Varying a minibinder against phosphodiesterase MJ0936

The target is MJ0936, a phosphodiesterase from an archaeon. Its binding site combines a helix with neighbouring strands and loops, presenting a largely hydrophobic surface along with several charged residues.

Target sequence: MKIGIMSDTHDHLPNIRKAIEIFNDENVETVIHCGDFVSLFVIKEFENLNANIIATYGNNDGERCKLKEWLKDINEENIIDDFISVEIDDLKFFITHGHHQSVLEMAIKSGLYDVVIYGHTHERVFEEVDDVLVINPGECCGYLTGIPTIGILDTEKKEYREIVLE

The starting design is a minibinder of 71 residues: MRIRKKYEGMSKEEILRRLYRMLREARAFKRRQEERGKRARSASDKNTVAILLEVVEVYIEELQENIREVQ

Backbone model:
Amino acid sequence: MKIGIMSDTHDHLPNIRKAIEIFNDENVETVIHCGDFVSLFVIKEFENLNANIIATYGNNDGERCKLKEWLKDINEENIIDDFISVEIDDLKFFITHGHHQSVLEMAIKSGLYDVVIYGHTHERVFEEVDDVLVINPGECCGYLTGIPTIGILDTEKKEYREIVLE
Amino acid sequence: MRIRKKYEGMSKEEILRRLYRMLREARAFKRRQEERGKRARSASDKNTVAILLEVVEVYIEELQENIREVQ
Repeated sequence: MKIGIMSDTHDHLPNIRKAIEIFNDENVETVIHCGDFVSLFVIKEFENLNANIIATYGNNDGERCKLKEWLKDINEENIIDDFISVEIDDLKFFITHGHHQSVLEMAIKSGLYDVVIYGHTHERVFEEVDDVLVINPGECCGYLTGIPTIGILDTEKKEYREIVLE
Repeated sequence: MRIRKKYEGMSKEEILRRLYRMLREARAFKRRQEERGKRARSASDKNTVAILLEVVEVYIEELQENIREVQ
């Protein structure tokens, strides 16, 4: 199964649109968004996404109730919370934005999860720590690093592809 | 599980001091989530507390095993 992974979109509509086109073209079934959307206006762009969304709140996501409502309006299967623990394709995922650093560390070191995905730092990460895949897709916006990125995880092969947005 | 290589080059006493500090902090975190759980009313808040308690409980077990291995 292909899972799209993105984070830290920070109202960058052109890059959000590029990401959605790529995820639709790749036929990803689920998109994970690790937070920092930020404005509610961003959510309307995701109406064009074919996949359902599993999201976490970032430290800059202020309109939490409305963000949840608007995501659900697009697709009833869309979920958003501060911490997500889900099983996808027989893999256990822990997903958070990453601004609660001690929780992120505990989740990785516990060995409870197969995949840990976070954002917040705007740094791209793909590494394996004691059989746990640790992924940060980097920043979709590109404002801090100058390199806007998203990712695609193949759950069957456990392979991750980083995609630079043009 | 075995001690990670990040403790390589440290004395047994220093490793144990760090592991016990981490254990104390994890237990404090666990207590905070237990108190949060007593006040949680929404399904979302209850689910968050459940996730965090499971994570910290498994982490505490890992720390305890590491301490036993070093001793």

On the target, the helix supplies V103, M106, A107, K109 and S110, the strands supply D81, S85, K92 and F94, and the loops supply F83, L112, Y113 and D130. The binder meets this surface mainly with its second helix. Each candidate is made from the best design so far, called the baseline, and compared with it. All structures and changes in binding described here are computed, not measured.

1. The first candidate combines S44Y and V58M in the binder's second helix. S44 hydrogen-bonds to target D81, and V58 rests against target S110 and L112. Scored against the target, the candidate shows a large loss in predicted affinity and is set aside. It cannot be placed reliably on the target, so its contacts are unknown. Both replacements are bigger and may crowd the interface, but their effects cannot be separated.

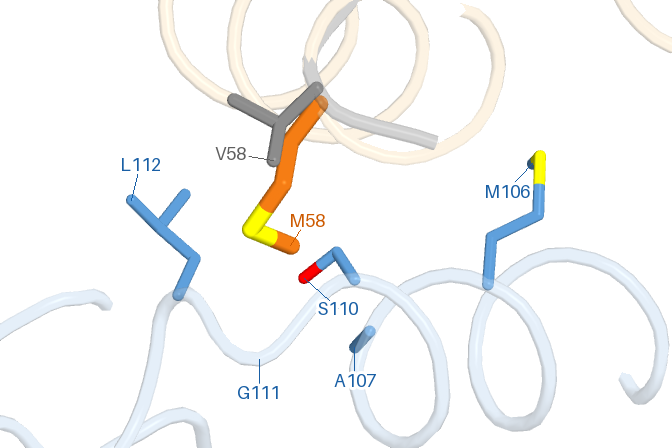
V58M laid onto the baseline pose, with the old side chain in gray, the new one in orange and target residues, including S110 and L112, in blue. These views use one predicted model apiece and draw its polar contacts as dashes; the description keeps to bonds found in a majority of the models.

2. F29K puts lysine in the binder's first helix, where phenylalanine lies against target V103 and M106. The prediction places it far below the baseline. No dependable bound arrangement emerges. A likely reason is that valine and methionine suit a nonpolar ring and offer nothing to compensate a charge drawn out of water.

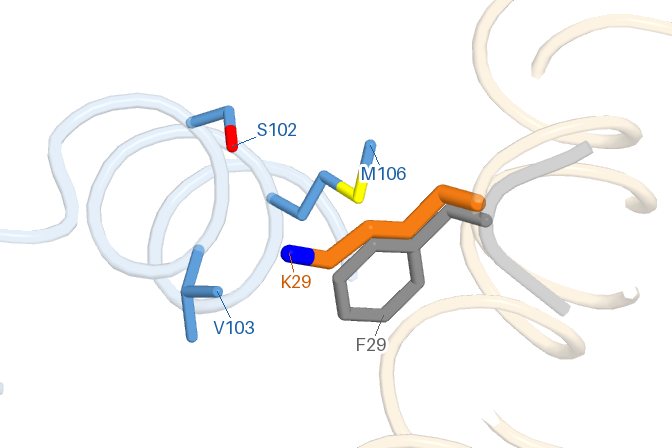
F29K beside target S102, V103 and M106.

3. This candidate pairs K6R with F29I. K6, in the binder's N-terminal loop, sits near the similarly positive target K109, while F29 covers target V103 and M106. Its predicted binding is judged much worse than the baseline's, and its position on the target is uncertain. Arginine keeps the like charge, and isoleucine, although hydrophobic, may not cover what the flat ring does. Neither mutation is tested alone.

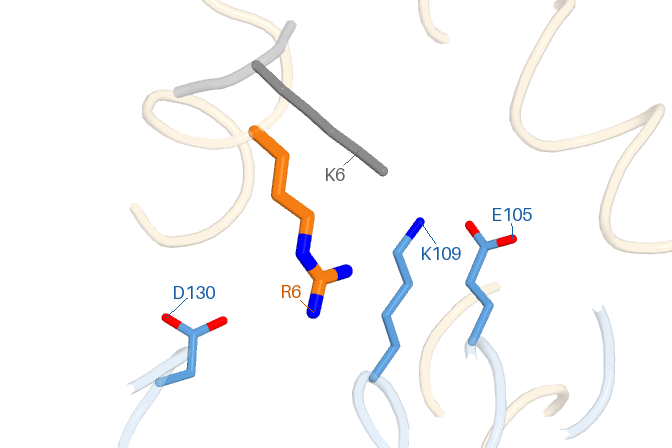
K6R laid onto the baseline pose, with target E105, K109 and D130.

4. R4T changes a binder loop residue that only grazes target D130, and Y59H changes a second-helix residue lying against target M106 and K109. Together they leave the predicted affinity about the same, and the baseline is retained. T4 has no lasting contact, while H59 keeps M106 but not K109. A smaller aromatic ring appears adequate here, at least alongside R4T.

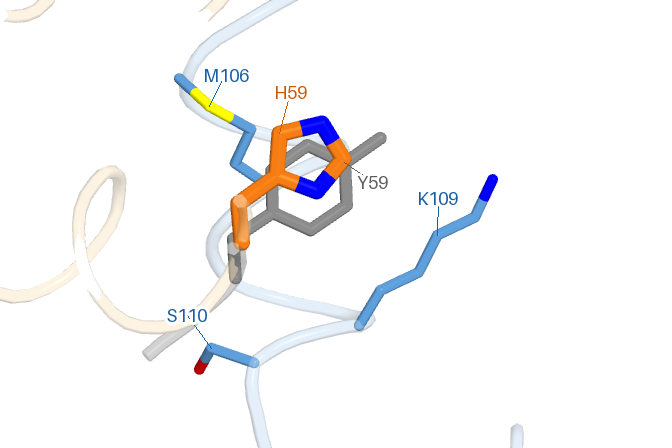
Y59H beside target M106, K109 and S110.

5. Y59L replaces the same tyrosine, the partner of target M106 and K109, with leucine. Its predicted affinity comes out behind the baseline. The model yields no trustworthy placement from which to read contacts. Taken with the histidine result, this suggests that a flat ring of modest size suits the position better than a branched aliphatic side chain.

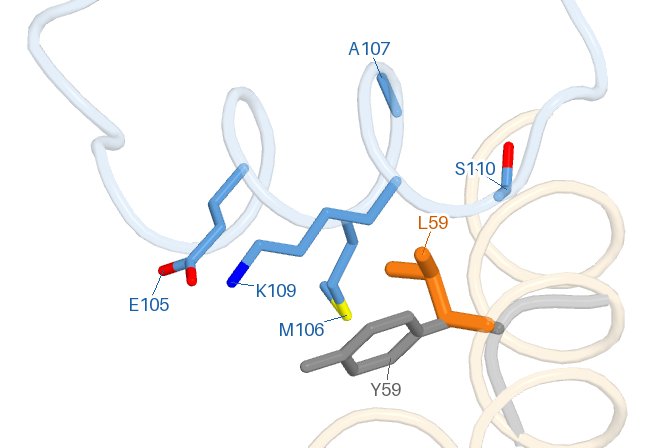
Y59L overlaid on the baseline pose, near target M106, K109 and S110.

6. I51Y and E54L both fall in the binder's second helix. I51 nestles among target F83, S85 and F94, and E54 leans on target L112. Assessed against the target, the pair gives a large computed loss in affinity. The bound geometry is unresolved. Tyrosine may be too bulky for the space isoleucine fills, although losing the glutamate could also contribute.

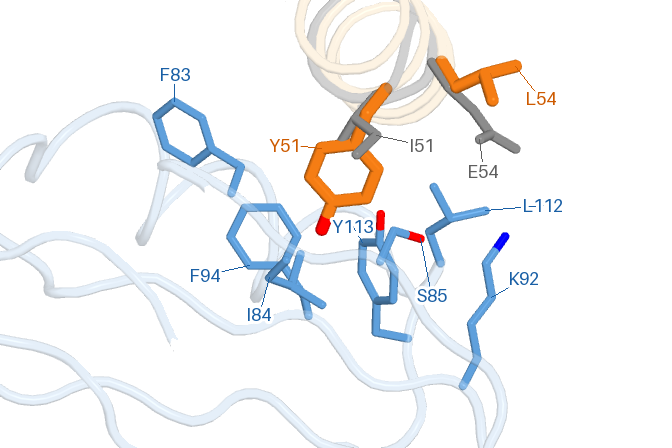
I51Y and E54L laid onto the baseline pose, with target F83, S85, K92, F94 and L112.

7. F29Y adds a single hydroxyl to the binder ring that touches target V103 and M106. Scoring puts its predicted binding far below the baseline, with no reliable model of the complex. Because the ring survives, aromatic character alone seems insufficient. The hydroxyl may lack room or a hydrogen-bond partner, which would fit a site selective for both the shape and the nonpolar surface of phenylalanine.

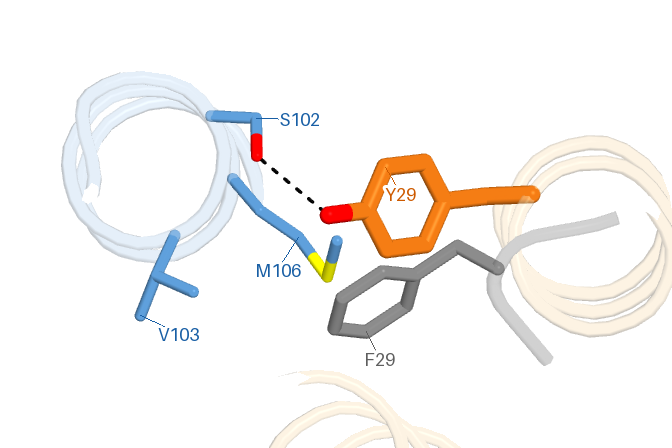
F29Y beside target S102, V103 and M106.

8. The next candidate carries F29R and E54M, at binder positions that contact target V103 and M106 and target L112, respectively. Against the baseline, its modelled binding is judged much worse. Where it would sit is unclear. Arginine plausibly suits the nonpolar patch as poorly as lysine does, but the share due to E54M is unknown.

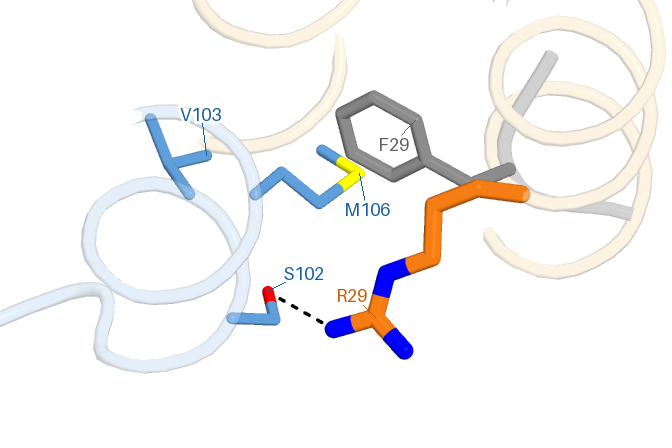
F29R beside target S102, V103 and M106.

9. V55S and Y59W lie a turn apart on the binder's second helix. V55 touches target M106, A107 and Y113, and Y59 touches target M106 and K109. The double mutation sharply decreases the predicted affinity. No convincing complex is obtained. Serine would put a small polar group in a hydrophobic spot, and tryptophan may overfill the space next door; either could explain the loss.

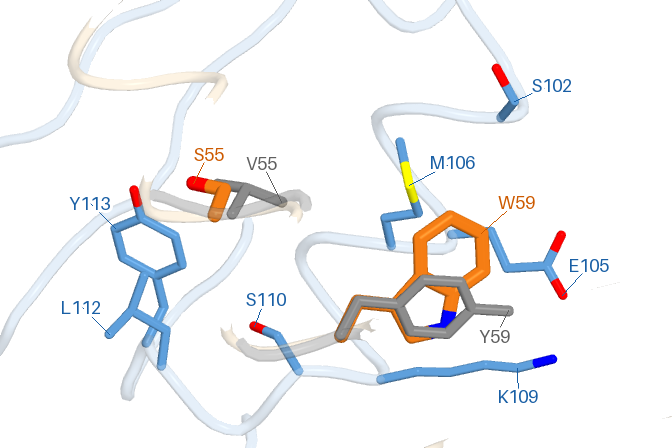
Y59W and V55S overlaid on the baseline pose, with target M106, K109, S110 and Y113.

10. V55I adds one carbon to the binder valine that meets target M106, A107 and Y113. Its predicted affinity comes out ahead, and it becomes the baseline. I55 keeps those partners and also reaches target F94. Isoleucine retains valine's branching and nonpolar character, so it probably fills spare room without disturbing the existing fit.

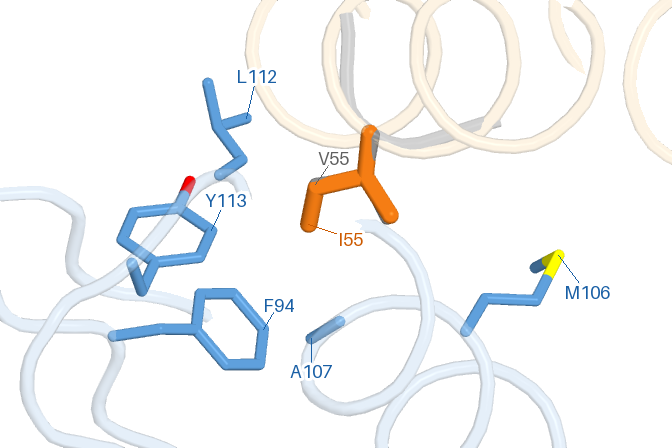
V55I among target F94, M106, A107, L112 and Y113.

11. I51H places histidine where the binder's isoleucine, in the current baseline, contacts target S85 and F94. Scored against the target, it shows a large drop in expected affinity. Its new contacts cannot be assigned with any confidence. A rigid, polar ring is probably a poor substitute for a compact hydrophobic side chain against these strands, in keeping with the earlier candidate containing I51Y.

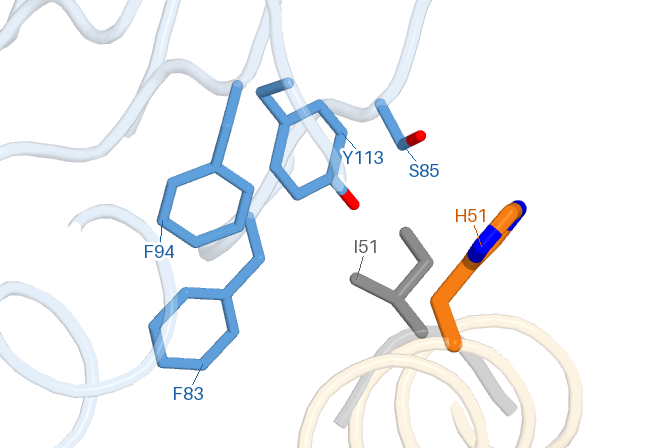
I51H laid onto the baseline pose, with target F83, S85, F94 and Y113.

12. I3N changes an isoleucine in the binder's N-terminal loop that has no persistent contact with the target. The prediction places it far above the baseline, and it is carried forward with V55I. N3 lies against target K109 and hydrogen-bonds through its own backbone to target D130. Elsewhere, binder R2 gains a hydrogen bond to the D130 backbone, and binder E62 meets target S110. A small polar residue may let the loop settle against this charged part of the site, helping other positions as well as its own.

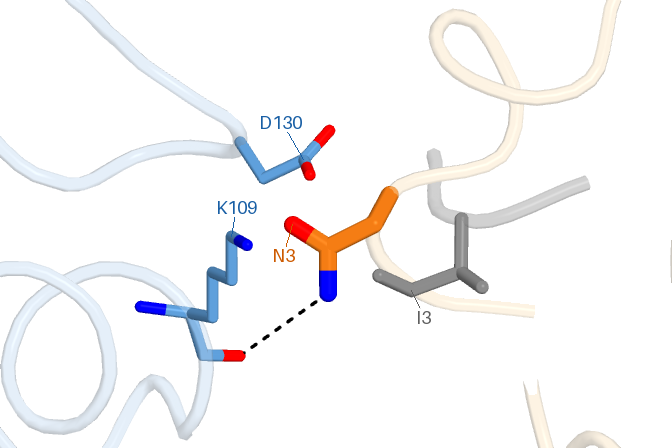
I3N beside target K109 and D130.

13. N3Q lengthens by one methylene the binder residue that now engages target K109 and D130. Its predicted binding is judged worse, so N3 stays. Q3 makes no sustained contact, and binder Y59 and E62 both lose touch with target S110. Since both side chains end in an amide, the advantage of asparagine probably lies in its length or the loop shape it permits, beyond polarity alone.

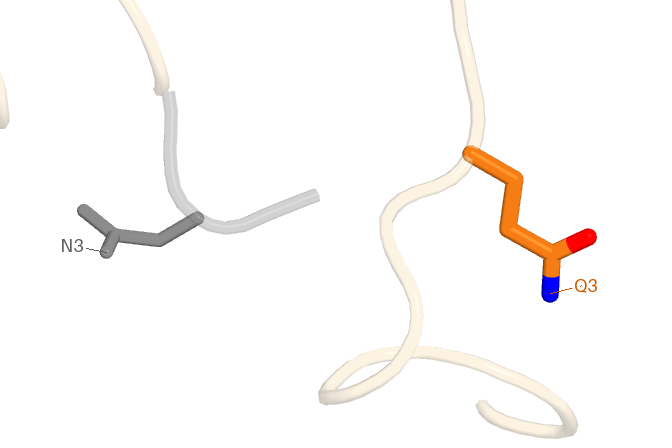
N3Q with the baseline binder laid onto the candidate's pose, and no target residue near enough to be drawn.

14. I51M and I55Y change neighbouring turns of the binder's second helix. I51 contacts target F83, S85 and F94, while I55 contacts target F94, M106, A107 and Y113. The combination greatly decreases the computed affinity, and no well-defined binding position results. Space that accepts one extra carbon at position 55 may not accept a whole ring, though flexible methionine could also fit poorly at 51.

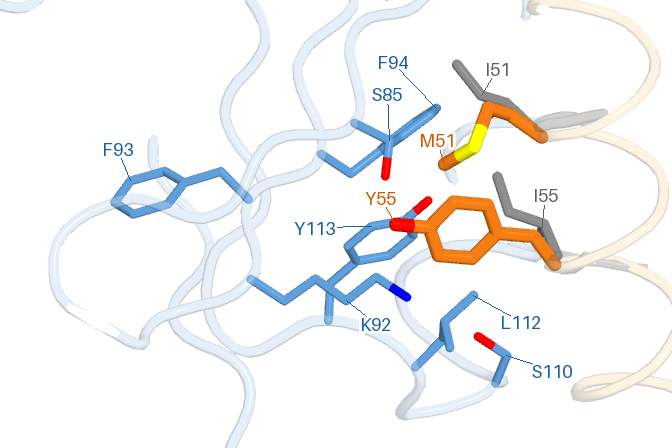
I55Y and I51M overlaid on the baseline pose, with target S85, F94, L112 and Y113.

15. K6E reverses the charge of the binder loop lysine near target K109, and V58A trims the second-helix valine touching target S110 and L112. The candidate's predicted affinity comes out ahead, and both mutations join the baseline. E6 forms a salt bridge with K109, while A58 keeps L112 and gives up S110. Turning repulsion into attraction is a plausible explanation, but the smaller side chain may contribute too.

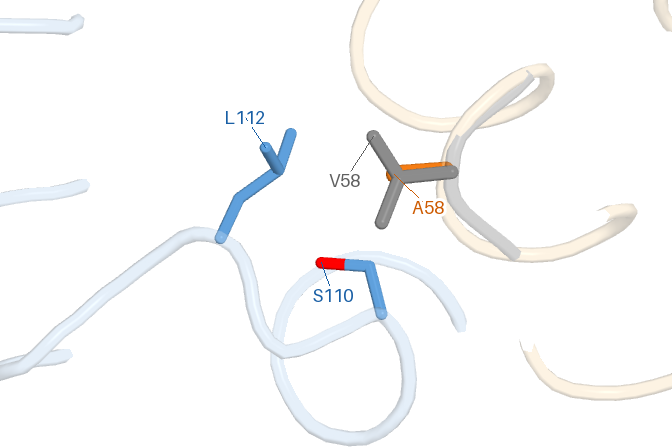
V58A beside target S110 and L112.

16. R2N is paired with Y59Q. In the baseline, binder R2 hydrogen-bonds to the backbone of target K109 and rests on target D130, and binder Y59 lies against target M106 and K109. Evaluated against the target, the candidate shows a large predicted loss in affinity. N2 holds no stable contact, and Q59 only brushes M106. Binder A58 regains target S110, but N3 loses its contacts with K109 and D130, and the E6 salt bridge disappears. The loop's interactions seem to depend on one another, although either mutation could have loosened them.

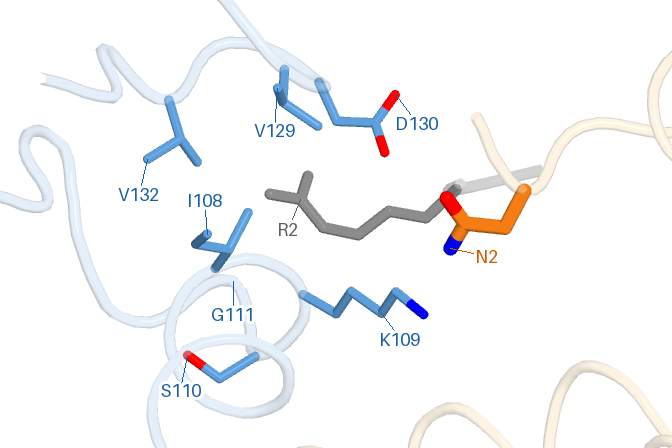
R2N with target residues including I108, K109, V129 and D130.

17. E6D shortens the binder's salt-bridge partner for target K109, and E62V replaces a second-helix glutamate that touches target S110. Scoring places the predicted binding above the baseline, and both are kept. D6 preserves the salt bridge, V62 still meets S110, and binder N3 gains a further hydrogen bond to target D130. The shorter acid may draw the loop into a closer fit, or valine may be easier to bury than glutamate. This candidate does not distinguish the two.

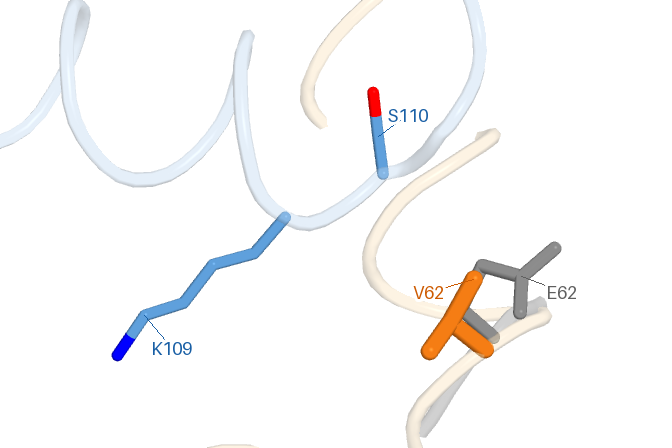
E62V beside target K109 and S110.

The best design overall carries I3N, K6D, V55I, V58A and E62V. It is predicted to bind far better than the start, and its interface is modelled with confidence.

Final sequence: MRNRKDYEGMSKEEILRRLYRMLREARAFKRRQEERGKRARSASDKNTVAILLEIVEAYIEVLQENIREVQ

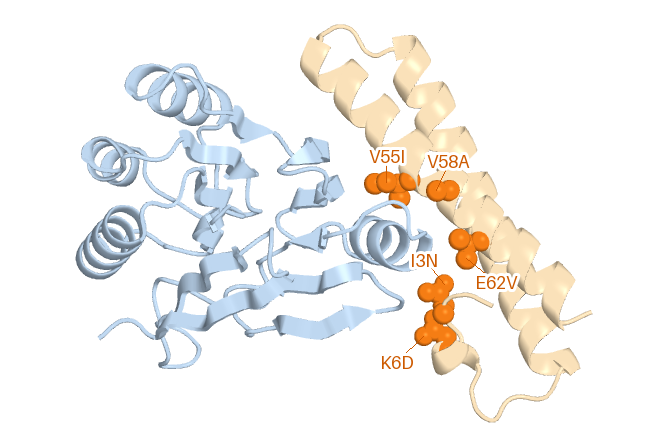
The whole final complex, with the target in pale blue, the binder in pale orange and the side chains that differ from the start as orange spheres.

Against this target, the predictions favor a closely fitted hydrophobic centre. That means phenylalanine at binder position 29 for target V103 and M106, isoleucine at 51 for target F83, S85 and F94, and isoleucine at 55 for target F94, M106, A107 and Y113. A ring such as tyrosine or histidine appears to suit position 59, against target M106. Binder T48, L52 and V56 add packing but are never varied. Small nonpolar residues at 58 and 62 are compatible with the site, as are binder S44, bonded to target D81, and binder E54, which forms a salt bridge with target K92 in the final model. These positions change only in double mutants, so their individual needs are less certain.

In the N-terminal loop, the predictions favor polar partners for target K109 and D130: asparagine at 3 and, on the evidence of paired mutations, arginine at 2 and an acidic residue at 6. They argue against charge or even an added hydroxyl at 29, histidine at 51, leucine at 59 and glutamine at 3. More tentatively, they disfavor a bulky ring at 51 or 55 and a small polar residue at 55.